A 67-residue minibinder for an HTH luxR-type domain protein from Aquibacillus halophilus

The chemical problem here is a mixed surface. The target, the HTH luxR-type domain-containing protein from Aquibacillus halophilus, offers a greasy patch of Phe24, Leu64 and Tyr66, but two positive side chains, Arg33 and Arg57, and polar groups such as Thr26, His28 and Thr59 sit around it. A binder has to cover the grease and also answer the charge. Structures and outcomes alike are computed here, and real binding could turn out differently from what the models predict.

Target sequence: MDGYKIQLVETECVQFFSKNKNSFETQHSLATRLGRTEEHIKETLEHLVNTSFLEVRITGKQKLFYLKKDGDYVPNNVSSRDEMEFQTIIHGLDSLTKREKEIAFNIINGLDNQTIAENLSISFHTVKNHITNIYEKLEVKDRIQFTKKIYDKRR

The starting minibinder meets this surface with its helices 2 and 3 and its C-terminal loop. Ile25 covers the greasy patch, Asp62 pairs with target Arg33, and Asp55 hydrogen-bonds to target Thr26 and His28. Each candidate below changes the parent sequence, meaning the best design so far.

Starting sequence: SPAELYAPYSRAELQRKARRAKALIARLNDPDAGLSPAERRRDERELARLVEILDVRGGISDYLPDQ

Predicted starting complex, target first:
């Protein structure tokens, strides 16, 4: 599944369970509520269970997901292998400057513009200007299209 | 049973089933509940049945009280 879809699905799942703290969901019922397929949410549910945000119980042929008592949300991090792949792909984007490559890497890792500005010690306005240039050079319109283009280059 | 899966349950009946499912989960997760292996298997079968019944009708959360 594409990484930008993973980020969106994770946000939706965390928001659902945070708002509905007493809910118990099958993969089917949750997918239906979010307007997603079961395949779209499978990896996210595995991550949220593995990091102890959710608990899972096998019930007959199904899995039942619910909030774990005292569980904390841990954002799904890009794995070290995925980071190496993204770094290689982004480094090969010859139209981008070195600074633009740094910003592109932060975007693909899911950081918002303000956090990127803080990480790179530059202004929010400067980050936006770089992002505009990145998108123009890569012929994408927004963060979603950018993320999809980078993920589609993975082997 | 298959007939039970699609039986014409009222909303009140589904709410009772959802509360029962929640109680079963709590008991099965409680290390101090003292369930025998036979009791655990019965609870697990009942929970599986309730989950199936509720899942075809929108899922358990549709029938539990608001957060």
């Amino acid at each position: 599944m594409d990484g930008y879809k993973i980020q969106l699905v994770e946000t939706e799942c965390v928001q659902f369970f945070s708002k509905n703290k007493n809910s118990f969901e099958t993969q089917h019922s949750l997918a239906t509520r979010l307007g997603r397929t079961e395949e779209h949410i499978k990896e996210t549910l595995e991550h949220l269970v593995n990091t102890s945000f959710l608990e899972v119980r096998i019930t007959g042929k199904q899995k039942l997901f619910y909030l774990k008592k005292d569980g904390d949300y841990v954002p799904n991090n890009v794995s070290s292998r995925d980071e190496m792949e993204f770094q290689t792909i982004i480094h090969g984007l010859d139209s981008l400057t070195k600074r633009e490559k740094e910003i592109a890497f932060n975007i693909i890792n899911g950081l918002d513009n303000q956090t990127i500005a803080e990480n790179l010690s530059i202004s929010f306005h400067t980050v936006k200007n770089h992002i505009t240039n990145i998108y123009e050079k890569l012929e994408v319109k927004d963060r979603i299209q950018f993320t999809k283009k980078i993920y589609d280059k993975r082997r | 049973s298959p007939a039970e899966l699609y039986a014409p349950y009222s909303r009140a009946e589904l709410q009772r089933k959802a509360r029962r499912a929640k109680a079963l989960i709590a008991r099965l997760n409680d290390p101090d509940a003292g369930l025998s292996p036979a009791e655990r298997r019965r609870d697990e079968r009942e929970l599986a049945r309730l989950v199936e019944i509720l899942d075809v009708r929108g899922g358990i959360s549709d029938y539990l009280p608001d957060q």

1. The first candidate carries Leu28→His on helix 2 and Glu52→Arg on helix 3. In the parent sequence, Leu28 packs against target Arg57, while Glu52 only grazes target Gln62. Predicted affinity decreases, and the parent sequence stays. The model gives no reliable placement for the new side chains. One possible reason is that His, more polar than Leu, covers Arg57 less well, but the two substitutions are not separated.

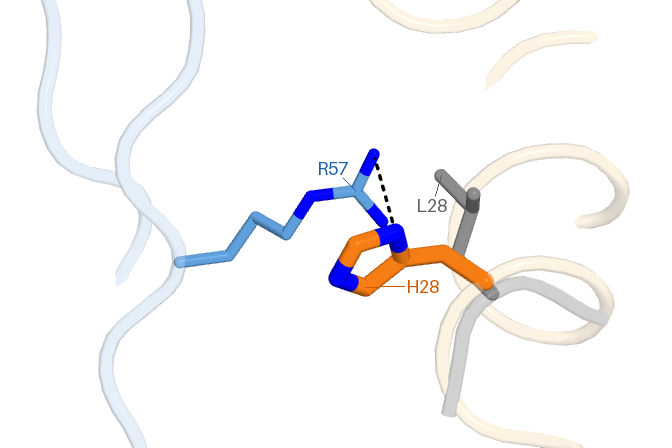
Leu28→His beside target Arg57, with the old side chain in gray, the new one in orange and the target in blue. Here and below, any dashes link polar atoms that lie close in one sampled model; the text follows the consensus of the predictions, so the two can differ.

2. Next come Ile25→Trp on helix 2 and Asp62→Tyr in the C-terminal loop. Ile25 packs on target Phe24, Leu64 and Tyr66; Asp62 forms a salt bridge with target Arg33. Predicted binding is essentially unchanged, so neither substitution is kept. Trp25 holds the greasy contacts and adds Arg57, whereas Tyr62 packs on Arg33 without the salt bridge. Extra aromatic contact probably offsets the lost charge pairing.

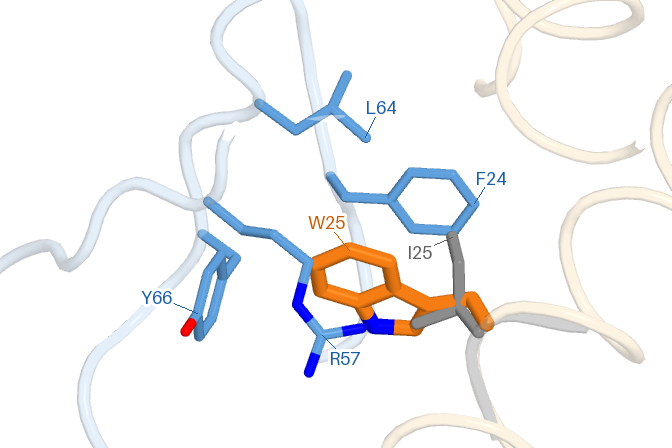
Ile25→Trp among target Phe24, Arg57, Leu64 and Tyr66.

3. This candidate combines Leu47→Phe on helix 3 with Gly58→Ser in the loop. Leu47 packs on target Thr59, and the backbone of Gly58 hydrogen-bonds to target Arg33. The modelled interface deteriorates badly, and the parent sequence stands. No dependable new contacts can be read from the model. Phe is bulkier than Leu and may be too large here, though the pair leaves that unproven.

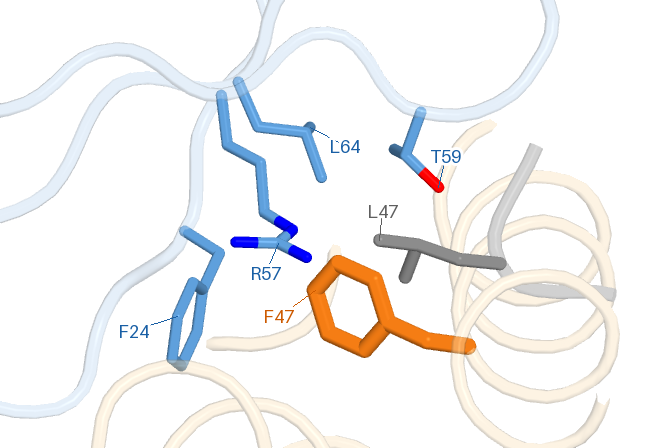
Leu47→Phe near target Phe24, Arg57, Thr59 and Leu64.

4. Four substitutions arrive together: Ile25→Asn and Leu28→Met on helix 2, Glu52→Gln on helix 3, and Leu64→Tyr in the loop. Ile25 covers target Phe24, Leu64 and Tyr66, Leu28 lies on Arg57, Leu64 packs on Phe24, and Glu52 has only a marginal contact with Gln62. The set is predicted to impair binding and is dropped. Its pose is too uncertain to interpret. Polar Asn facing a greasy patch is a plausible contributor, not an isolated cause.

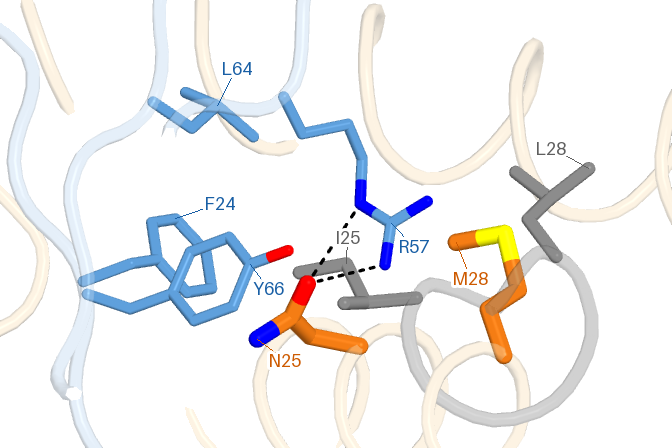
Ile25→Asn and Leu28→Met by target Phe24, Arg57, Leu64 and Tyr66.

5. A single substitution follows, Lys22→Arg on helix 2, where Lys22 packs on target Phe24. Predicted affinity increases, and Arg22 is carried forward. It still packs on Phe24 and now also reaches target Asn22. Elsewhere, Asp55 gains a hydrogen bond to the backbone of target Ser29, while some contacts of Leu47, Gly58 and Ile60 disappear. Arg keeps the positive charge of Lys but is larger, which likely helps it touch both neighbours.

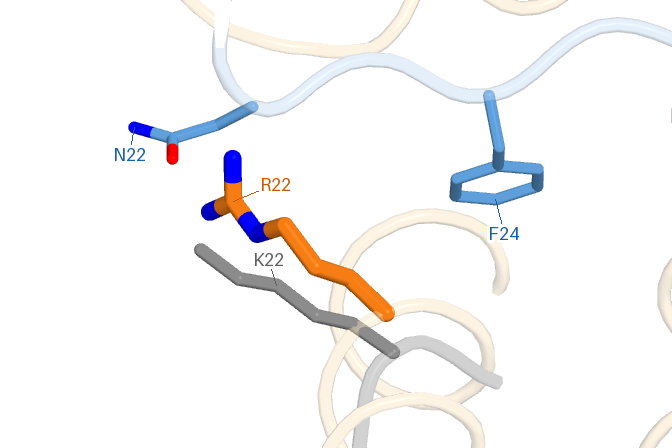
Lys22→Arg with target Asn22 and Phe24.

6. Now Ala48→Thr on helix 3 is paired with Gly59→Pro in the loop. The backbone of Ala48 hydrogen-bonds to target Thr59, and Gly59 makes only slight contact with target Glu25 and Ser29. The pair is predicted to improve binding, and both substitutions join the parent sequence. Thr48 keeps the backbone bond, packs on Thr59, and adds side-chain hydrogen bonds to Thr59 and to the backbone of Gly60. Pro59 packs on Thr32 and Arg33. Both new side chains offer more surface than the old ones, which probably matters, but their shares are unknown.

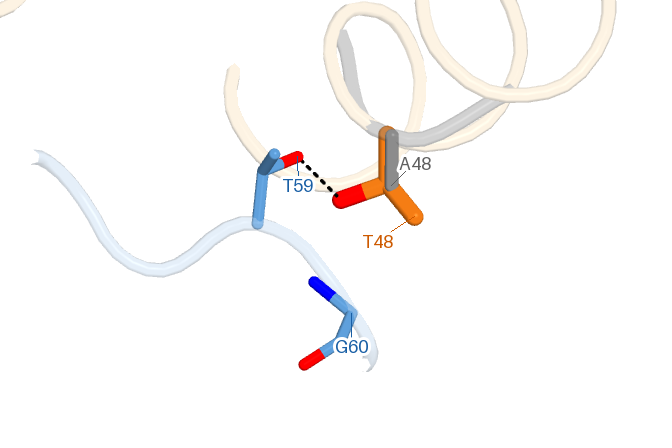
Ala48→Thr with target Thr59 and Gly60.

7. Here Leu47→Phe and Asp55→Ala on helix 3 join Leu64→Val and Gln67→Pro in the C-terminal loop. Leu47 packs on target Leu64, Asp55 hydrogen-bonds to Thr26, His28 and Gln62, binder Leu64 packs on Phe24, and Gln67 rests on Asn20. A large predicted loss follows, and the parent sequence is retained. The new contacts cannot be modelled with confidence. Ala cannot replace the side-chain hydrogen bonds of Asp55, which may explain part of the loss.

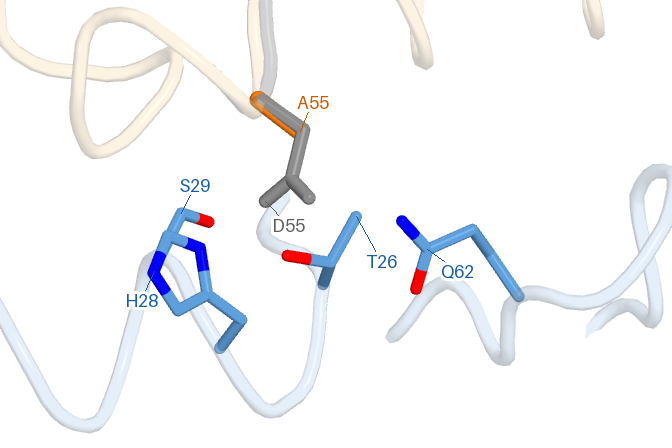
Asp55→Ala near target Thr26, His28, Ser29 and Gln62.

8. Both changes in this candidate fall on helix 2: Lys17→Met, at a position with no steady target contact, and Leu28→Phe, where Leu28 packs on target Arg57. The modelled interface neither improves nor deteriorates noticeably, so the parent sequence is unchanged. Phe28 still packs on Arg57. Asn29 gains packing on Tyr66 but loses its hydrogen bond to Arg57. One greasy side chain apparently stands in for another at position 28.

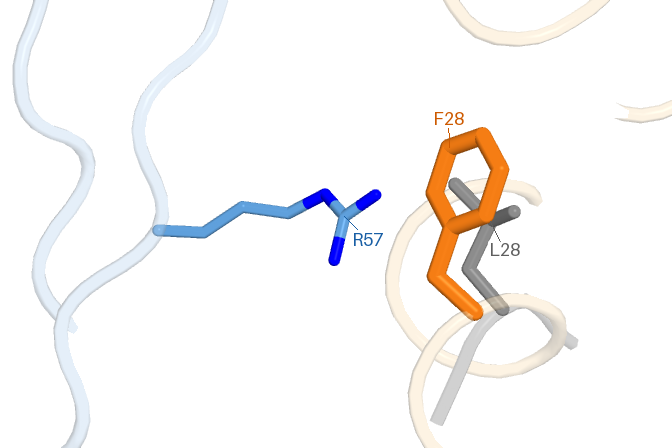
Leu28→Phe against target Arg57.

9. Val51→Lys and Leu54→Ile on helix 3 are tried with Ile60→Val and Ser61→Arg in the loop. Val51 packs on target Thr59 and Leu64, and Leu54 lightly touches Phe24. Ile60 packs on Phe24 and Glu25, with a backbone hydrogen bond to Glu25; Ser61 packs on Phe16 and hydrogen-bonds to Glu25. Predicted affinity decreases sharply, and none of the four is kept. No trustworthy pose emerges. Placing charged Lys against Leu64 looks unfavourable, although the other changes may contribute.

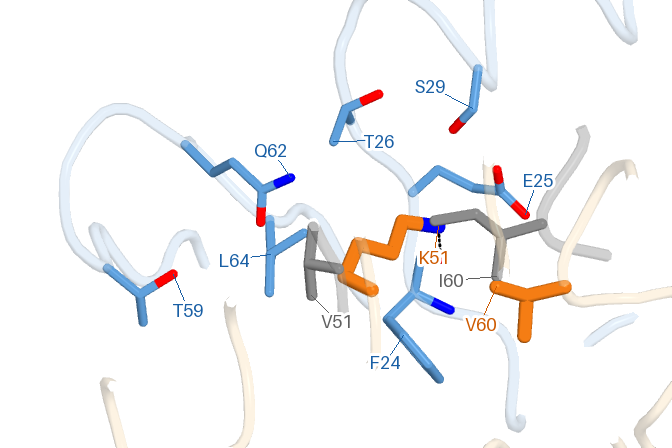
Val51→Lys and Ile60→Val around target Phe24, Glu25, Thr26, Ser29, Thr59, Gln62 and Leu64.

10. This candidate has Ala26→Asp and Asn29→Asp on helix 2, Ala38→Gly on helix 3 and Leu64→His in the loop. Ala26 and Ala38 have no steady target contact. Asn29 hydrogen-bonds to target Arg57 and Tyr66, and binder Leu64 packs on Phe24. There is a predicted gain, and all four substitutions enter the parent sequence. Asp29 forms a salt bridge with Arg57 while keeping Tyr66; His64 packs on Ser23 as well as Phe24. Thr48 loses its hydrogen bonds to Thr59. Negative Asp facing positive Arg57 is the clearest likely benefit, but it is not isolated.

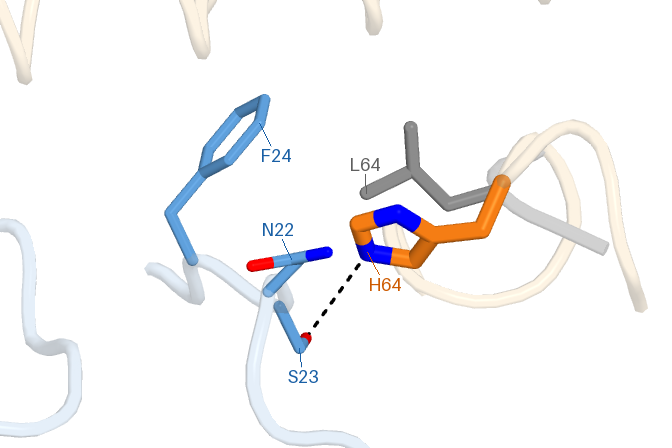
Leu64→His with target Asn22, Ser23 and Phe24.

11. Ala21→Tyr stands alone on helix 2, where Ala21 packs on target Phe24. It is expected to hurt binding severely, so Ala21 remains. The model does not settle on a clear arrangement for Tyr21. Since this is the only substitution, the loss belongs to it, and the much greater size of Tyr is the likely problem.

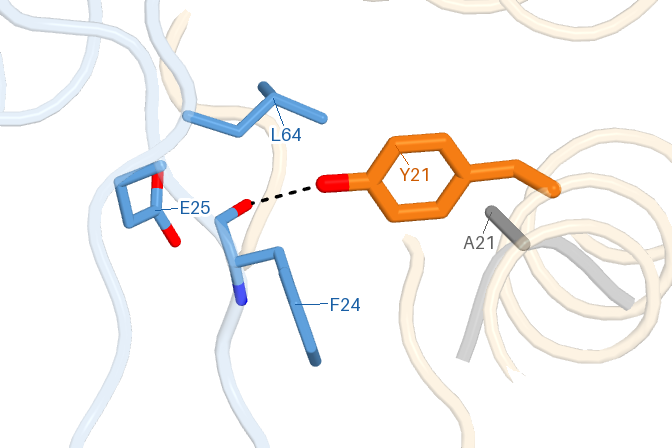
Ala21→Tyr near target Phe24, Glu25 and Leu64.

12. Asp29→Asn on helix 2 is combined with Glu44→Asp, Leu47→Asp and Val51→Ser on helix 3. Asp29 and Glu44 each form a salt bridge with target Arg57, and Asp29 also contacts Tyr66. Leu47 packs on Thr59 and Leu64, and Val51 on Leu64. The modelled interface deteriorates greatly, leaving the parent sequence in place. Its new contacts are unclear. Exchanging greasy side chains for polar ones beside Leu64 probably costs binding, though the four effects are tangled.

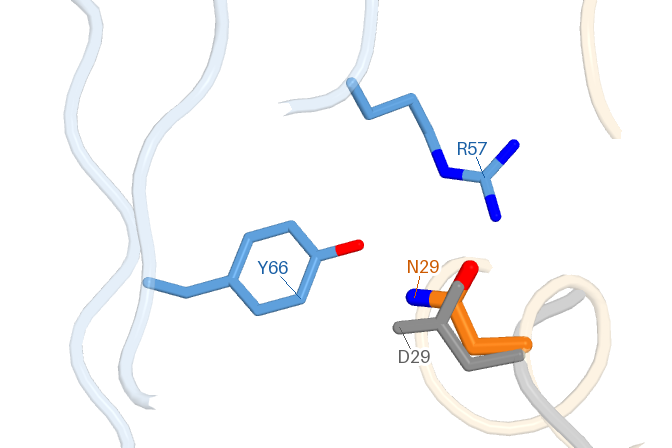
Asp29→Asn with target Arg57 and Tyr66.

13. Ile25→Phe on helix 2 and Leu47→Glu on helix 3 are joined by Ser61→Gln and Gln67→Asn in the loop. Ile25 packs on target Phe24, Leu64 and Tyr66, and Leu47 on Thr59 and Leu64. Ser61 packs on Phe16 and hydrogen-bonds to Glu25 and Arg33, while Gln67 hydrogen-bonds to Asn20. Predicted affinity drops steeply, and the parent sequence survives. No settled pose explains how. Charged Glu47 near greasy Leu64 is one reasonable suspect among four.

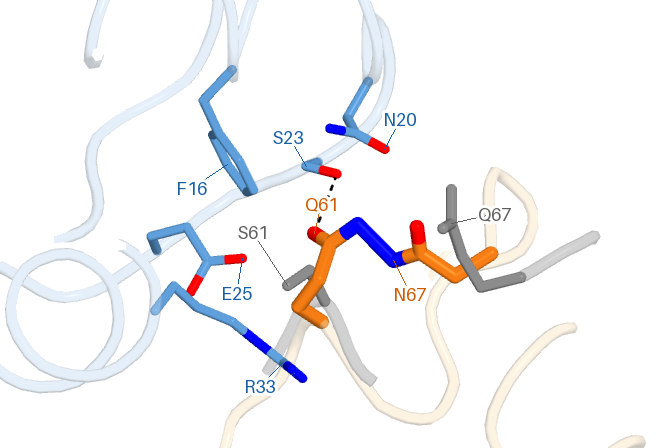
Ser61→Gln and Gln67→Asn near target Phe16, Asn20, Ser23, Glu25 and Arg33.

14. The next set is Ala18→Ile on helix 2, Leu47→Glu on helix 3, and Ile60→Met and Ser61→Asp in the loop. Ala18 barely meets target Phe24; Leu47 packs on Thr59 and Leu64. Ile60 packs on Phe24 and Ser29, with a backbone bond to Ser29, and Ser61 contacts Phe16, Glu25 and Arg33. A severe predicted loss rules the set out. Glu47 and Asp61 do form salt bridges with Arg57 and Arg33, but Glu44 loses its own to Arg57, and His64 leaves Ser23 and Phe24. New charge pairs apparently do not repay the lost packing.

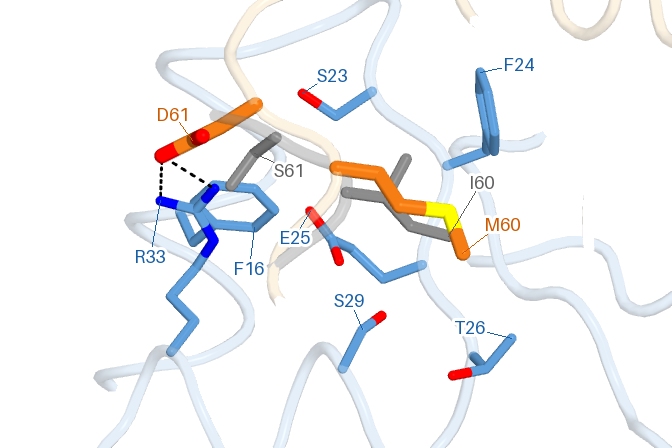
Ser61→Asp and Ile60→Met by target Phe16, Ser23, Phe24, Glu25, Thr26, Ser29 and Arg33.

15. Glu52→Asp, Leu54→Val and Asp55→Gln on helix 3 accompany Pro59→Glu in the loop. Glu52 only brushes target Gln62, Leu54 packs on Phe24, Asp55 hydrogen-bonds to Thr26 and His28, and Pro59 packs on Thr32 and Arg33. The combination is predicted to impair binding and is not adopted. Asp52 gains a hydrogen bond to Gln62, but Val54 and Glu59 have no steady contact, and Gln55 keeps Thr26 while losing His28. The smaller Val probably reaches Phe24 less well.

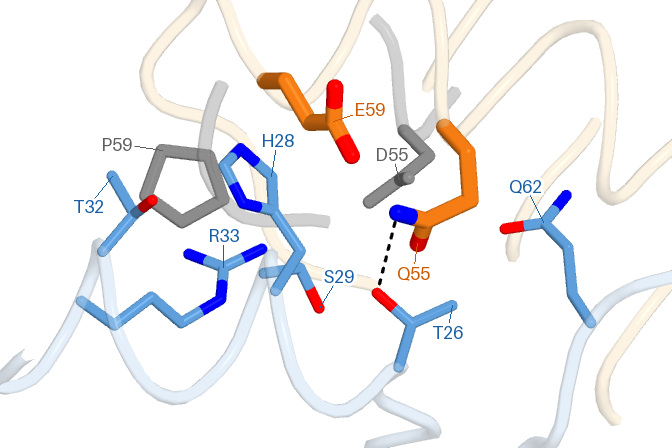
Asp55→Gln and Pro59→Glu near target Thr26, His28, Ser29, Thr32, Arg33 and Gln62.

16. Ala18→Met and Asp29→Met on helix 2 are tested with Ser61→Ala and Asp62→Glu in the loop. Ala18 scarcely contacts target Phe24. Asp29 pairs with Arg57 and contacts Tyr66, Ser61 touches Phe16, Glu25 and Arg33, and Asp62 forms a salt bridge with Arg33. Binding is expected to suffer heavily, so the parent sequence holds. Met18 gains packing on Phe24, but Met29 keeps only Tyr66, Ala61 loses Arg33, and Glu62 packs on Arg33 without a salt bridge. Weaker pairing with the two arginines is the likely common thread.

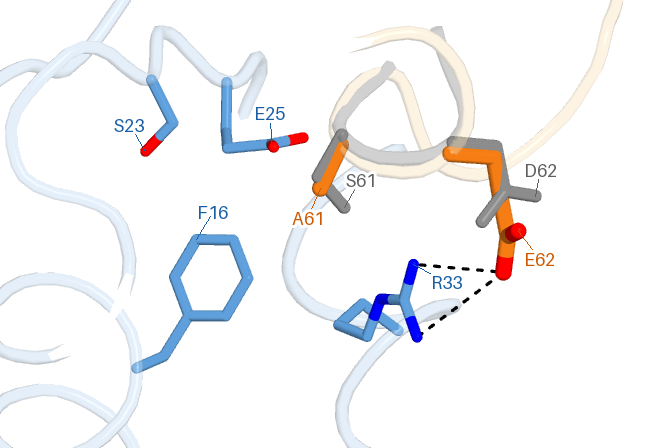
Ser61→Ala and Asp62→Glu with target Phe16, Ser23, Glu25 and Arg33.

17. Last, Ile25→Asn on helix 2 is paired with Leu47→Thr on helix 3. Ile25 packs on target Phe24, Leu64 and Tyr66, and Leu47 on Thr59 and Leu64. The predicted loss is large, and neither substitution is kept. Asn25 hydrogen-bonds to Arg57 and packs on Arg57 and Tyr66, but gives up Phe24 and Leu64; Thr47 retains only a faint contact with Thr59. Two smaller, more polar side chains probably leave the greasy patch poorly covered.

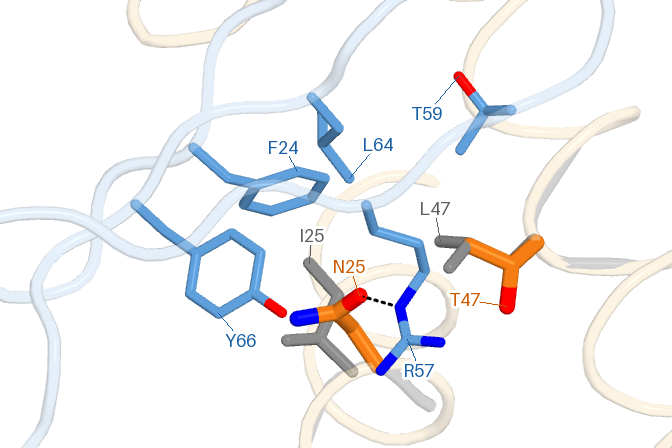
Ile25→Asn and Leu47→Thr by target Phe24, Arg57, Thr59, Leu64 and Tyr66.

The best design overall is the parent sequence left by the tenth candidate, predicted to bind far better than the start. It combines Lys22→Arg, Ala26→Asp, Asn29→Asp, Ala38→Gly, Ala48→Thr, Gly59→Pro and Leu64→His.

Final sequence: SPAELYAPYSRAELQRKARRARALIDRLDDPDAGLSPGERRRDERELTRLVEILDVRGPISDYHPDQ

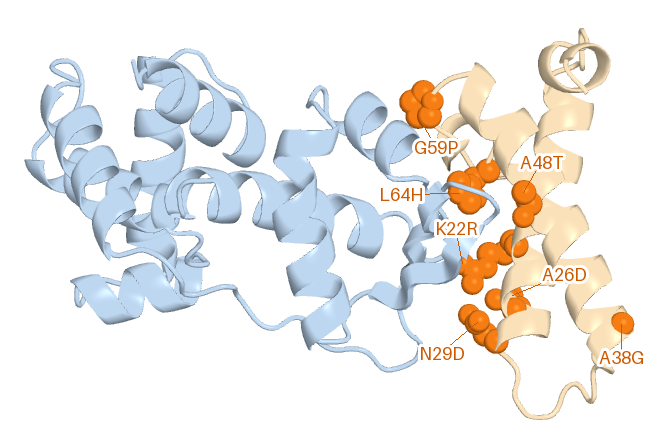
The whole final complex, with the target in pale blue, the binder in pale orange and the side chains that differ from the start as orange spheres.

What this target wants, as far as the predictions go, is a greasy center with charge placed around it. They favor Ile25 and Leu47 over the target's Phe24, Thr59, Leu64 and Tyr66. Every candidate replacing Leu47 fares far worse, whether the newcomer is aromatic, charged or small and polar, though never alone. At position 25, Trp is tolerated in one pair, while Asn and Phe appear only in losing sets. Position 28 accepts Leu or Phe against target Arg57.

Two lessons rest on single substitutions: Arg suits position 22, and position 21 should stay small, since Tyr is costly there. Negative charge is favored at positions 29 and 44 facing target Arg57, and at 62 facing Arg33. Asp55 is worth keeping for target Thr26 and His28, as is Ser61 for Phe16, Glu25 and Arg33; every set that changes either one loses. Thr48, Pro59 and His64 come from improved candidates, but their separate worth is untested. The main thing to avoid is trading greasy packing for new polar or charged contacts, because a fresh salt bridge or hydrogen bond does not rescue the candidates that do so.